Scientist: A lone histidine sits among the largely hydrophobic strands of this site, on a ChrR-like cupin domain-containing protein from Cyanophyceae. A 71-residue minibinder meets it with two helices.

The target is: MIYKDIFKQGYDYQALAWSPFREGVEIHKLYGADSGAEAALLKYEVGAKVPRHTHAGFEHIFILEGTQSDQNGTYEAGTLVINSPSTNHDVYSKDGCVVLIIWEKPVVMEN

The starting binder is: NNLSPAEEIAEFREAIRTLRELRRQTERSVEEDGDPDSPNAQLGRIILAAIQFSIDILQAEVAAAAAREQN

Structure prediction before any mutation:
């Protein structure tokens, strides 16, 4: 099932405290679990890319603003992407985006 | 990977347990804020809705995997 409009467009994500995460991507950390799982917001600049990486655990990506793409498609705001363990993708944001991301485990980069 | 239905169920249940832990931490943060109309409380409700949505999907995946195990 696809749930649309689960958040309000009027939230000011730009007012949050952002820290560098990688080239073209900033992070606002939220919470960590004792298991090592982590929840954070990521902000992608226009045209930002993340190299192909492998998911060591489940990864949940909730598109809050803008769009995000991988080899499987383009995801608009209000979309949830759940990436299973052992899957990989590369990520691109043509117009920039803000996402909620939840990692069960840190991803493995595959440059 | 070629996971059996039982192995898939175990992975989904672990993911649900992790999401429930993060949900509890988010709920605590919203409660400690004390102002239900603050920007932090608004963000917390967005996060809670997203976490619950992921839990609901994974619970449906557990049910689907259990159905495959019976076949």
């Amino acid at each position: 099932m696809i749930y649309k409009d689960i958040f309000k467009q009027g939230y000011d994500y730009q007012a949050l405290a952002w820290s560098p995460f990688r080239e073209g991507v900033e992070i606002h950390k939220l919470y960590g679990a004792d298991s090592g799982a982590e929840a954070a917001l990521l902000k992608y600049e226009v045209g930002a890319k993340v190299p192909r990486h492998t998911h060591a655990g489940f990864e949940h990506i909730f598109i809050l603003e803008g769009t995000q793409s991988d080899q499987n498609g383009t995801y608009e705001a209000g979309t949830l992407v759940i990436n299973s363990p052992s899957t990989n993708h590369d990520v691109y944001s043509k117009d920039g985006c803000v996402v909620l991301i939840i990692w069960e485990k840190p991803v493995v980069m595959e440059n | 990977n070629n996971l059996s239905p039982a192995e898939e169920i175990a992975e989904f249940r672990e993911a649900i347990r992790t999401l429930r832990e993060l949900r509890r931490q988010t709920e605590r943060s919203v409660e400690e804020d004390g102002d239900p109309d603050s920007p932090n409380a608004q963000l917390g409700r967005i996060i809670l809705a997203a976490i619950q949505f992921s839990i609901d999907i994974l619970q449906a995946e557990v049910a689907a995997a259990a159905a495959r195990e019976q076949n």

Colleague: The structures and binding outcomes here all come from computational prediction, not from measurement.

Scientist: What does p.Pro39Val + p.Gln42Ser do in the binder's second helix?

Colleague: It is predicted to weaken binding greatly. Both positions still touch target Tyr11, and Val39 keeps proline's backbone hydrogen bond while adding packing, so the contacts do not explain the drop. Proline may help start this helix, but neither replacement is isolated.

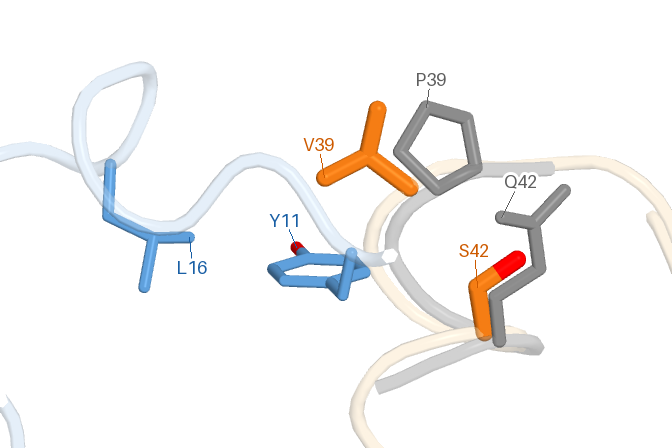
p.Pro39Val + p.Gln42Ser near Tyr11 and Leu16, with old side chains gray, new ones orange and target residues blue. Dashes in these pictures mark polar contacts in a single prediction; the text counts only contacts that most of the models share.

Scientist: And p.Thr26Ala, in the first helix?

Colleague: Predicted affinity is higher, making this the running best. Either side chain rests on target Tyr31, but the smaller, helix-favoring alanine may let the binder settle better. Binder Leu22, Ile46 and Ile47 now reach target Ala37, Gln9 and Tyr31 respectively, although binder Gln25 loses its hydrogen bond to the target's Gly32 backbone.

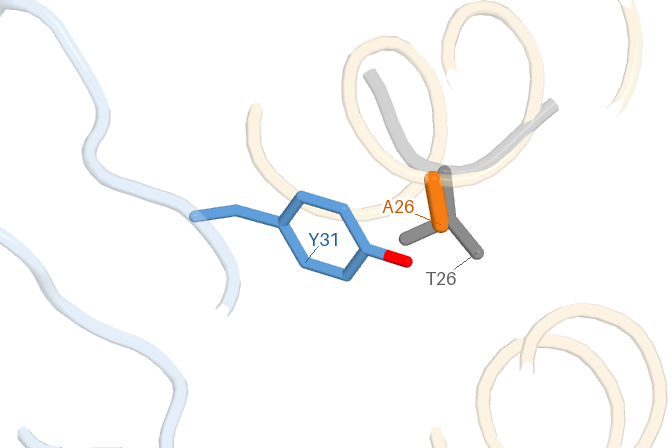
p.Thr26Ala beside target Tyr31.

Scientist: With alanine in place, how does p.Gln42Leu + p.Glu61Gln fare?

Colleague: It is about level by the score and is not kept. Leu42 still lies against target Tyr11 but lacks glutamine's hydrogen bond to the target's Gly10 backbone. Farther along the second helix, Gln61 lets go of target Met1. Neither lost contact appears essential.

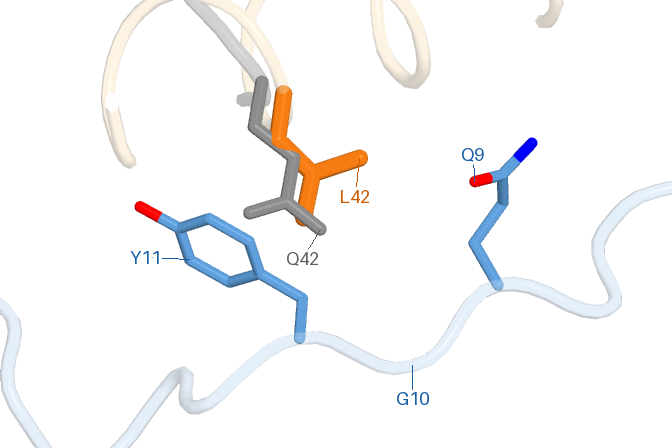
p.Gln42Leu with target Gln9, Gly10 and Tyr11.

Scientist: What about p.Arg17Tyr + p.Glu21Arg?

Colleague: Predicted affinity hardly moves, so the running best stands. Arg17 only grazes target Ser35, and tyrosine finds no lasting partner. Glu21 touches target Ala33 and hydrogen-bonds to Ser35, whereas arginine merely brushes target Asp34. These first-helix positions look peripheral.

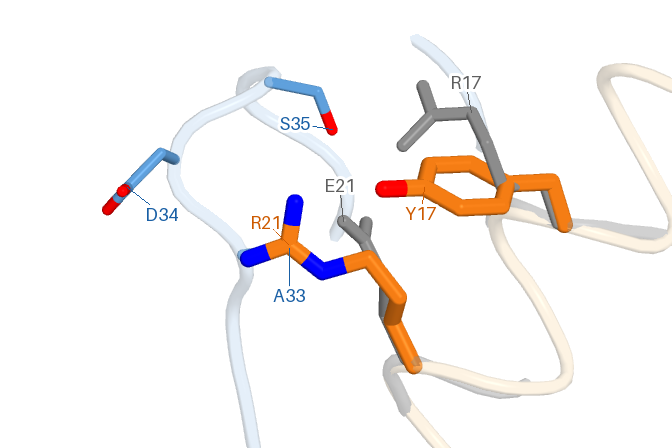
p.Arg17Tyr + p.Glu21Arg near target Ala33, Asp34 and Ser35.

Scientist: What happens with p.Leu22Phe + p.Ala50Leu, one in each helix?

Colleague: This mutant is predicted to strengthen binding and becomes the running best. Phe22 keeps leucine's contacts with target Tyr31, Gly32 and Ala37, and adds Ala33, Glu38, Ala39 and Ile102. Ala50 meets only target Phe62, while leucine also reaches Phe7 and Leu100. Both larger side chains plausibly bury more hydrophobic surface, though their contributions cannot be separated. Binder Gln25 also regains its hydrogen bond.

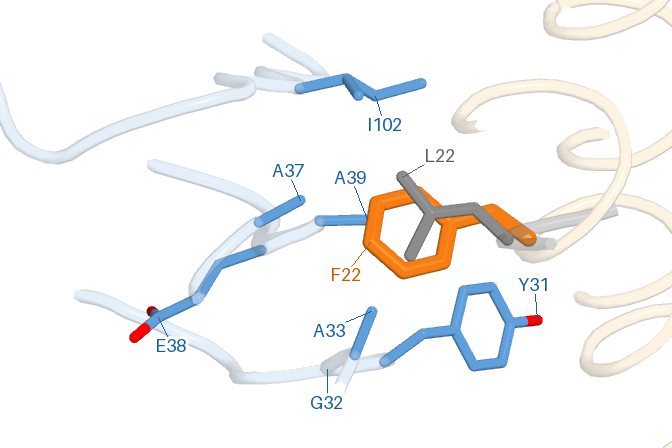
p.Leu22Phe among target residues including Tyr31, Ala37, Ala39 and Ile102.

Scientist: And p.Glu14Arg + p.Phe53Ile on top of that?

Colleague: The pair is predicted to be helpful, and both carry forward. In the first helix, Glu14 skirts the like-charged target Glu104, whereas arginine forms a salt bridge with it. In the second, Ile53 lies against target Ile6 and Phe7, as phenylalanine does. Charge pairing is a tempting explanation, but isoleucine's fit could matter too.

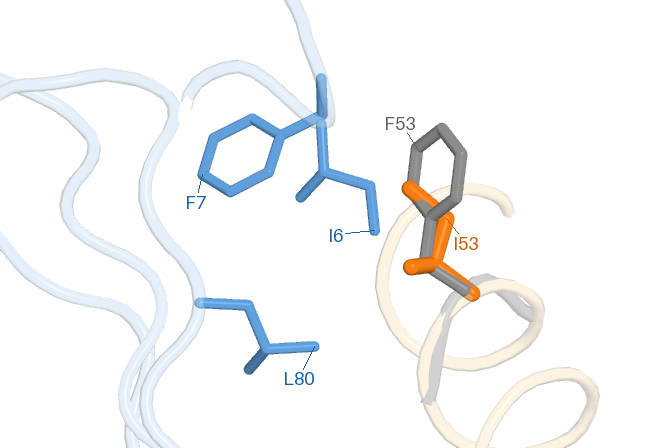
p.Phe53Ile with target Ile6, Phe7 and Leu80.

Scientist: How does p.Leu19Lys compare?

Colleague: It is far inferior by the score. Leu19, in the first helix, nestles against target His60 and Ile102, and the lysine mutant cannot be placed reliably on the target. The likely cost is burying a charge where a nonpolar side chain fits.

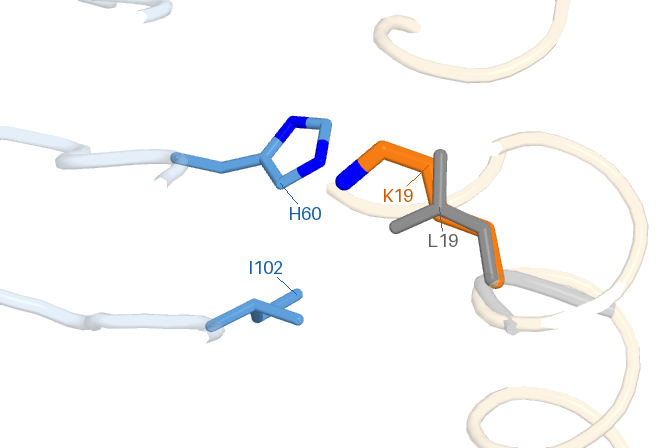
p.Leu19Lys overlaid on the earlier design's pose, beside target His60 and Ile102.

Scientist: What does p.Gln42Arg do?

Colleague: It is predicted to be harmless, with no gain, so glutamine stays. Its packing against target Tyr11 dwindles to a light touch with arginine, again suggesting that this position contributes little.

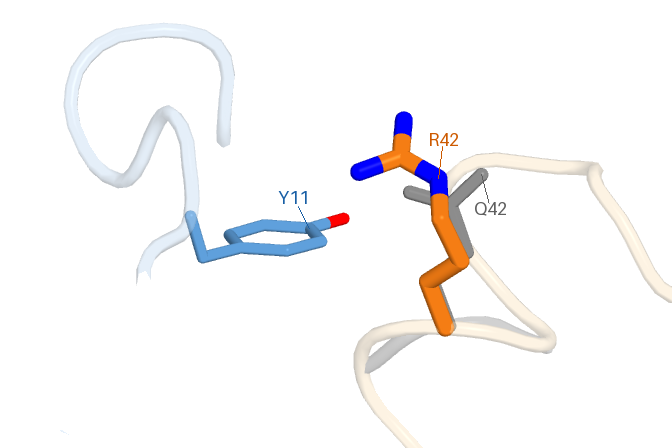
p.Gln42Arg beside target Tyr11.

Scientist: And p.Ala26Ile + p.Ile53Phe?

Colleague: Predicted affinity is lower. Position 26 still meets target Tyr31, and position 53 target Ile6 and Phe7. However, binder Ile47 loses target Tyr31, while binder Ile51 gains target Ile102. Extra bulk may shift the helices, which fits the earlier gains in mutants with smaller residues at these positions.

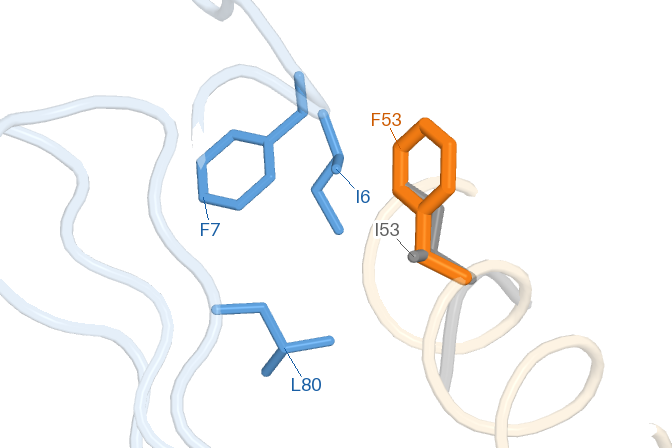
p.Ile53Phe with target Ile6, Phe7 and Leu80.

Scientist: What comes of p.Ile46Glu + p.Ile53Asp, both in the second helix?

Colleague: Together they are predicted to be harmful. Glu46 keeps target Tyr11 and trades Gln9 for Gly10, while Asp53 scarcely reaches target Ile6 and Phe7, which isoleucine covers. Carboxylates are costly to strip of water and probably suit this greasy stretch poorly.

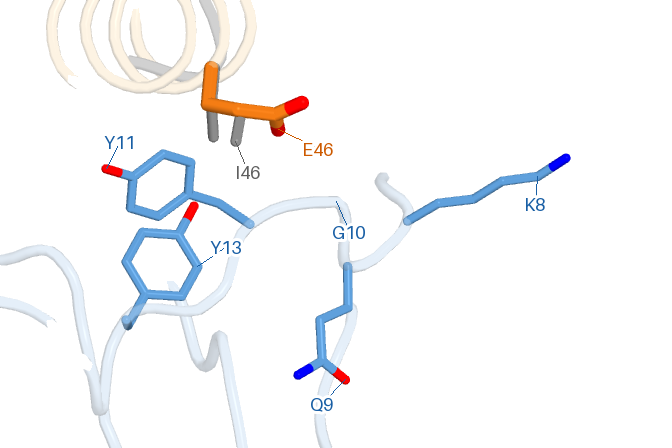
p.Ile46Glu near target Gln9, Gly10 and Tyr11.

Scientist: How about p.Leu43Met + p.Ile57Phe, along the same helix?

Colleague: That mutant is inferior by the score. Met43 keeps leucine's contacts with target Tyr11, Leu16 and Leu41 and adds Tyr13. Phe57 keeps target Tyr3 and adds Ile6 and Leu80. The contacts do not explain the loss, and touching more residues need not mean fitting better.

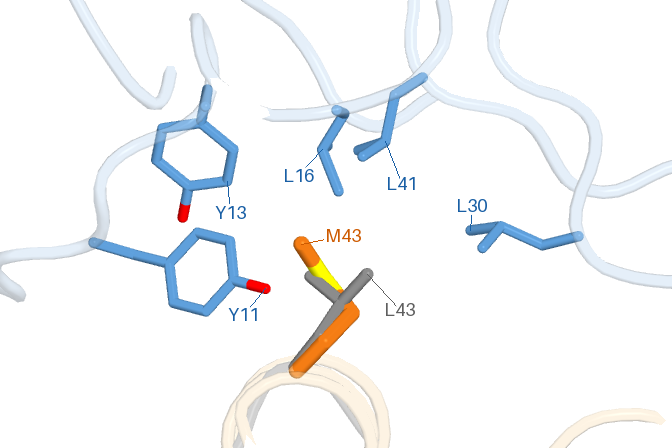
p.Leu43Met among target Tyr11, Tyr13, Leu16, Leu30 and Leu41.

Scientist: And p.Ser29Glu + p.Ile47Val?

Colleague: Predicted binding is essentially unchanged, and neither is adopted. Glu29 hydrogen-bonds to target Tyr31, which serine only skims. The shorter Val47 holds target Leu30 but gives up Tyr31 and Leu100. A gain may offset a loss, or both may be minor.

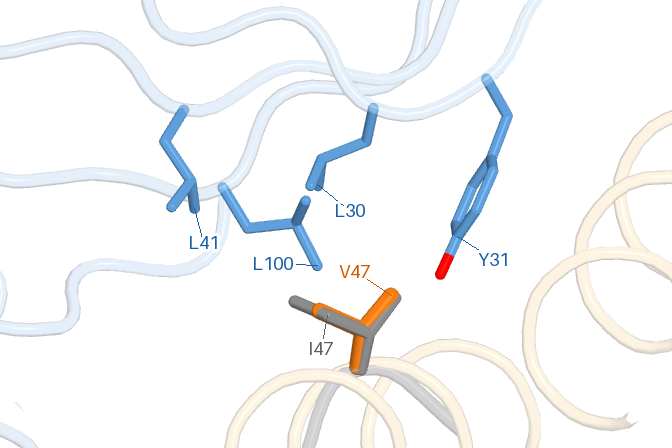
p.Ile47Val with target Leu30, Tyr31, Leu41 and Leu100.

Scientist: Where does p.Leu43Gly + p.Leu50His land?

Colleague: Its predicted affinity is much lower. Glycine gives up leucine's grip on target Tyr11, Leu16 and Leu41, leaving only a trace of contact with Tyr11, and may loosen the helix. His50 retains target Phe7, Phe62 and Leu100 and adds Leu64, but puts a polar ring among hydrophobic neighbors. Either replacement could be responsible.

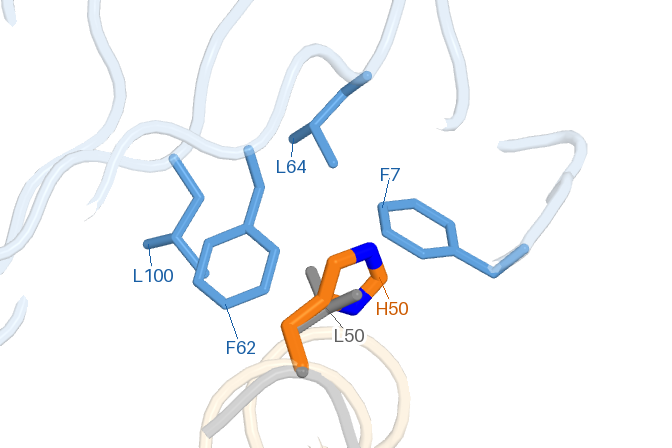
p.Leu50His among target Phe7, Phe62, Leu64 and Leu100.

Scientist: Back in the first helix, what about p.Glu11Lys + p.Glu21Ala?

Colleague: This pair is predicted to weaken binding. Lys11 settles against target Phe58 and Pro85, which glutamate only brushes, while Ala21 loses a faint contact with target Ala33. These small changes offer no clear reason for the decline.

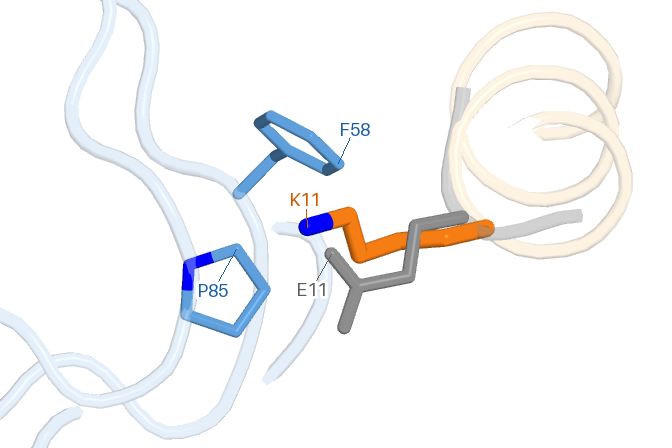
p.Glu11Lys beside target Phe58 and Pro85.

Scientist: And p.Ala15Gly?

Colleague: It is predicted to be harmless but no improvement, so alanine remains. Glycine loses the packing against target Phe58 and keeps the backbone hydrogen bond to target Glu104. New contacts elsewhere, such as binder Ile57 with target Ile82, may compensate.

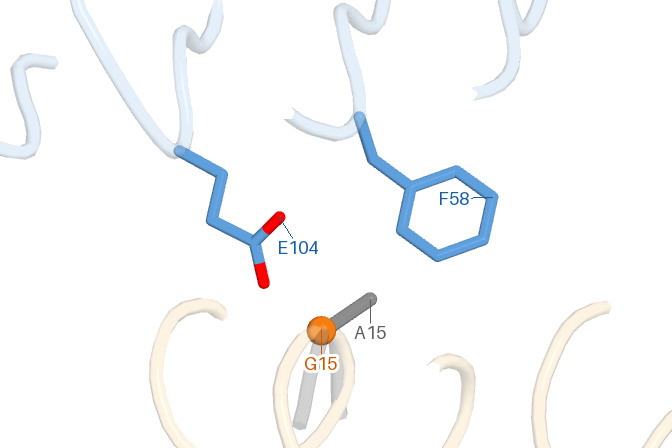
p.Ala15Gly near target Phe58 and Glu104.

Scientist: What does p.Leu19Arg + p.Ile47Leu give?

Colleague: It is predicted to be very harmful. The original residues cover target His60 and Ile102 from position 19, and target Leu30, Tyr31 and Leu100 from position 47, but the mutant has no trustworthy bound arrangement. The lysine result points toward the charge at 19, without clearing Leu47.

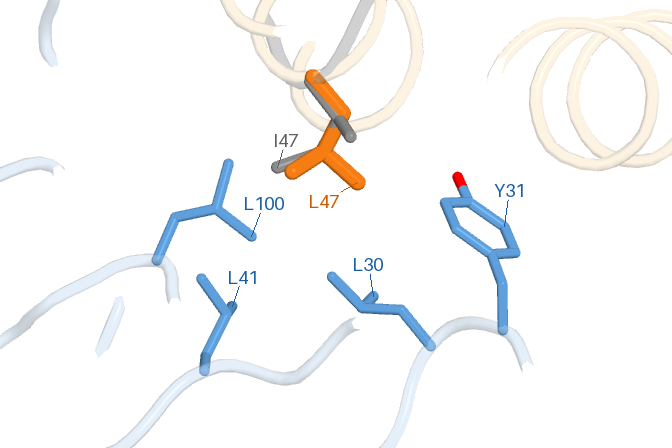
p.Ile47Leu overlaid on the earlier design's pose, with target Leu30, Tyr31, Leu41 and Leu100.

Scientist: How does p.Ile53Leu + p.Ile57Ala do?

Colleague: By the score it roughly ties the running best, which stays. Leu53 still meets target Ile6 and Phe7, and even alanine at 57 reaches target Tyr3. Binder Ser54 and Leu58 pick up target Phe62 and Ile82 respectively, so this region seems able to accommodate different aliphatic shapes.

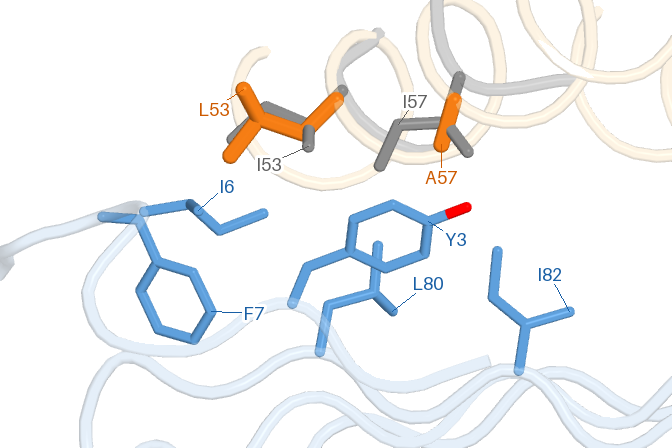
p.Ile53Leu + p.Ile57Ala near target Tyr3, Ile6, Phe7, Leu80 and Ile82.

Scientist: And p.Ile46Thr + p.Ser54Thr?

Colleague: Predicted affinity is lower. Thr46 leaves target Gln9 and Tyr11 and just grazes Tyr13. Thr54 exchanges serine's hydrogen bond to target His60 for packing against His60, Phe62 and Leu80. Binder Leu43 also loses target Leu41. The new packing apparently fails to repay those losses.

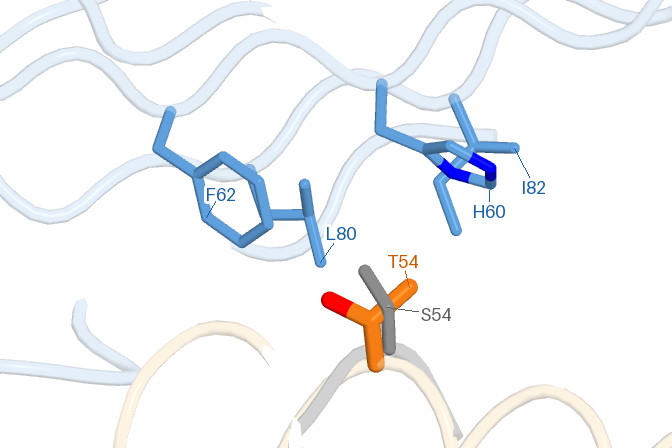
p.Ser54Thr with target His60, Phe62, Leu80 and Ile82.

Scientist: What about p.Ile46Arg + p.Leu50Val?

Colleague: It is inferior by the score. Arg46 keeps target Tyr11 and gains hydrogen bonds to the target backbone at Ile6 and Gln9, but Val50 falls short of target Phe7. Binder Ile53 and Ile57 lose target Ile6 and Tyr3 respectively, and binder Ser54 loses its hydrogen bond, suggesting that the second helix sits less snugly.

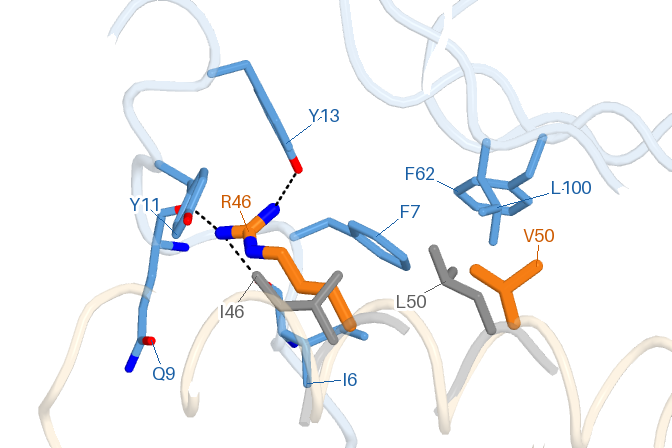
p.Ile46Arg + p.Leu50Val near target Ile6, Phe7, Gln9, Tyr11, Phe62 and Leu100.

Scientist: Which design is best overall?

Colleague: The one carrying p.Glu14Arg + p.Leu22Phe + p.Thr26Ala + p.Ala50Leu + p.Phe53Ile. It is far superior to the start by the score, and its interface is predicted with confidence.

Its sequence is: NNLSPAEEIAEFRRAIRTLREFRRQAERSVEEDGDPDSPNAQLGRIILALIQISIDILQAEVAAAAAREQN

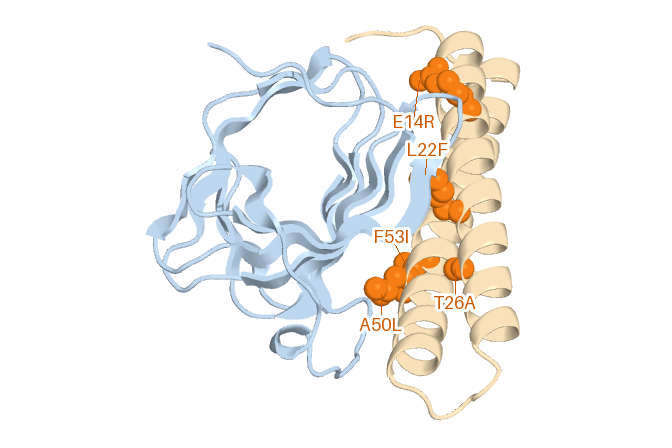
The whole final complex, with the target pale blue, the binder pale orange and side chains that differ from the start as orange spheres.

Scientist: So what does this target want from a binder?

Colleague: The predictions favor a closely fitted hydrophobic face across both helices. On the binder's first helix, that means leucine at 19 against target His60 and Ile102, and a small residue at 26 against target Tyr31, both supported by single replacements. An aromatic ring at 22 is favored together with leucine at 50, which reaches target Phe7, Phe62 and Leu100. Arginine at 14, facing target Glu104, is likewise favored together with an aliphatic residue at 53. Elsewhere on the second helix, the predictions support keeping Pro39, Leu43, Ile46, an aliphatic residue at 47 and the hydrogen-bonding Ser54, though that evidence comes from paired replacements. Binder positions 15, 17, 29 and 42 tolerate some change.

Above all, the predictions disfavor a positive charge at binder position 19. Paired mutants also argue against polar or charged residues at 46, 50 and 53, glycine at 43 and bulk at 26. Extra contacts alone do not ensure higher predicted affinity.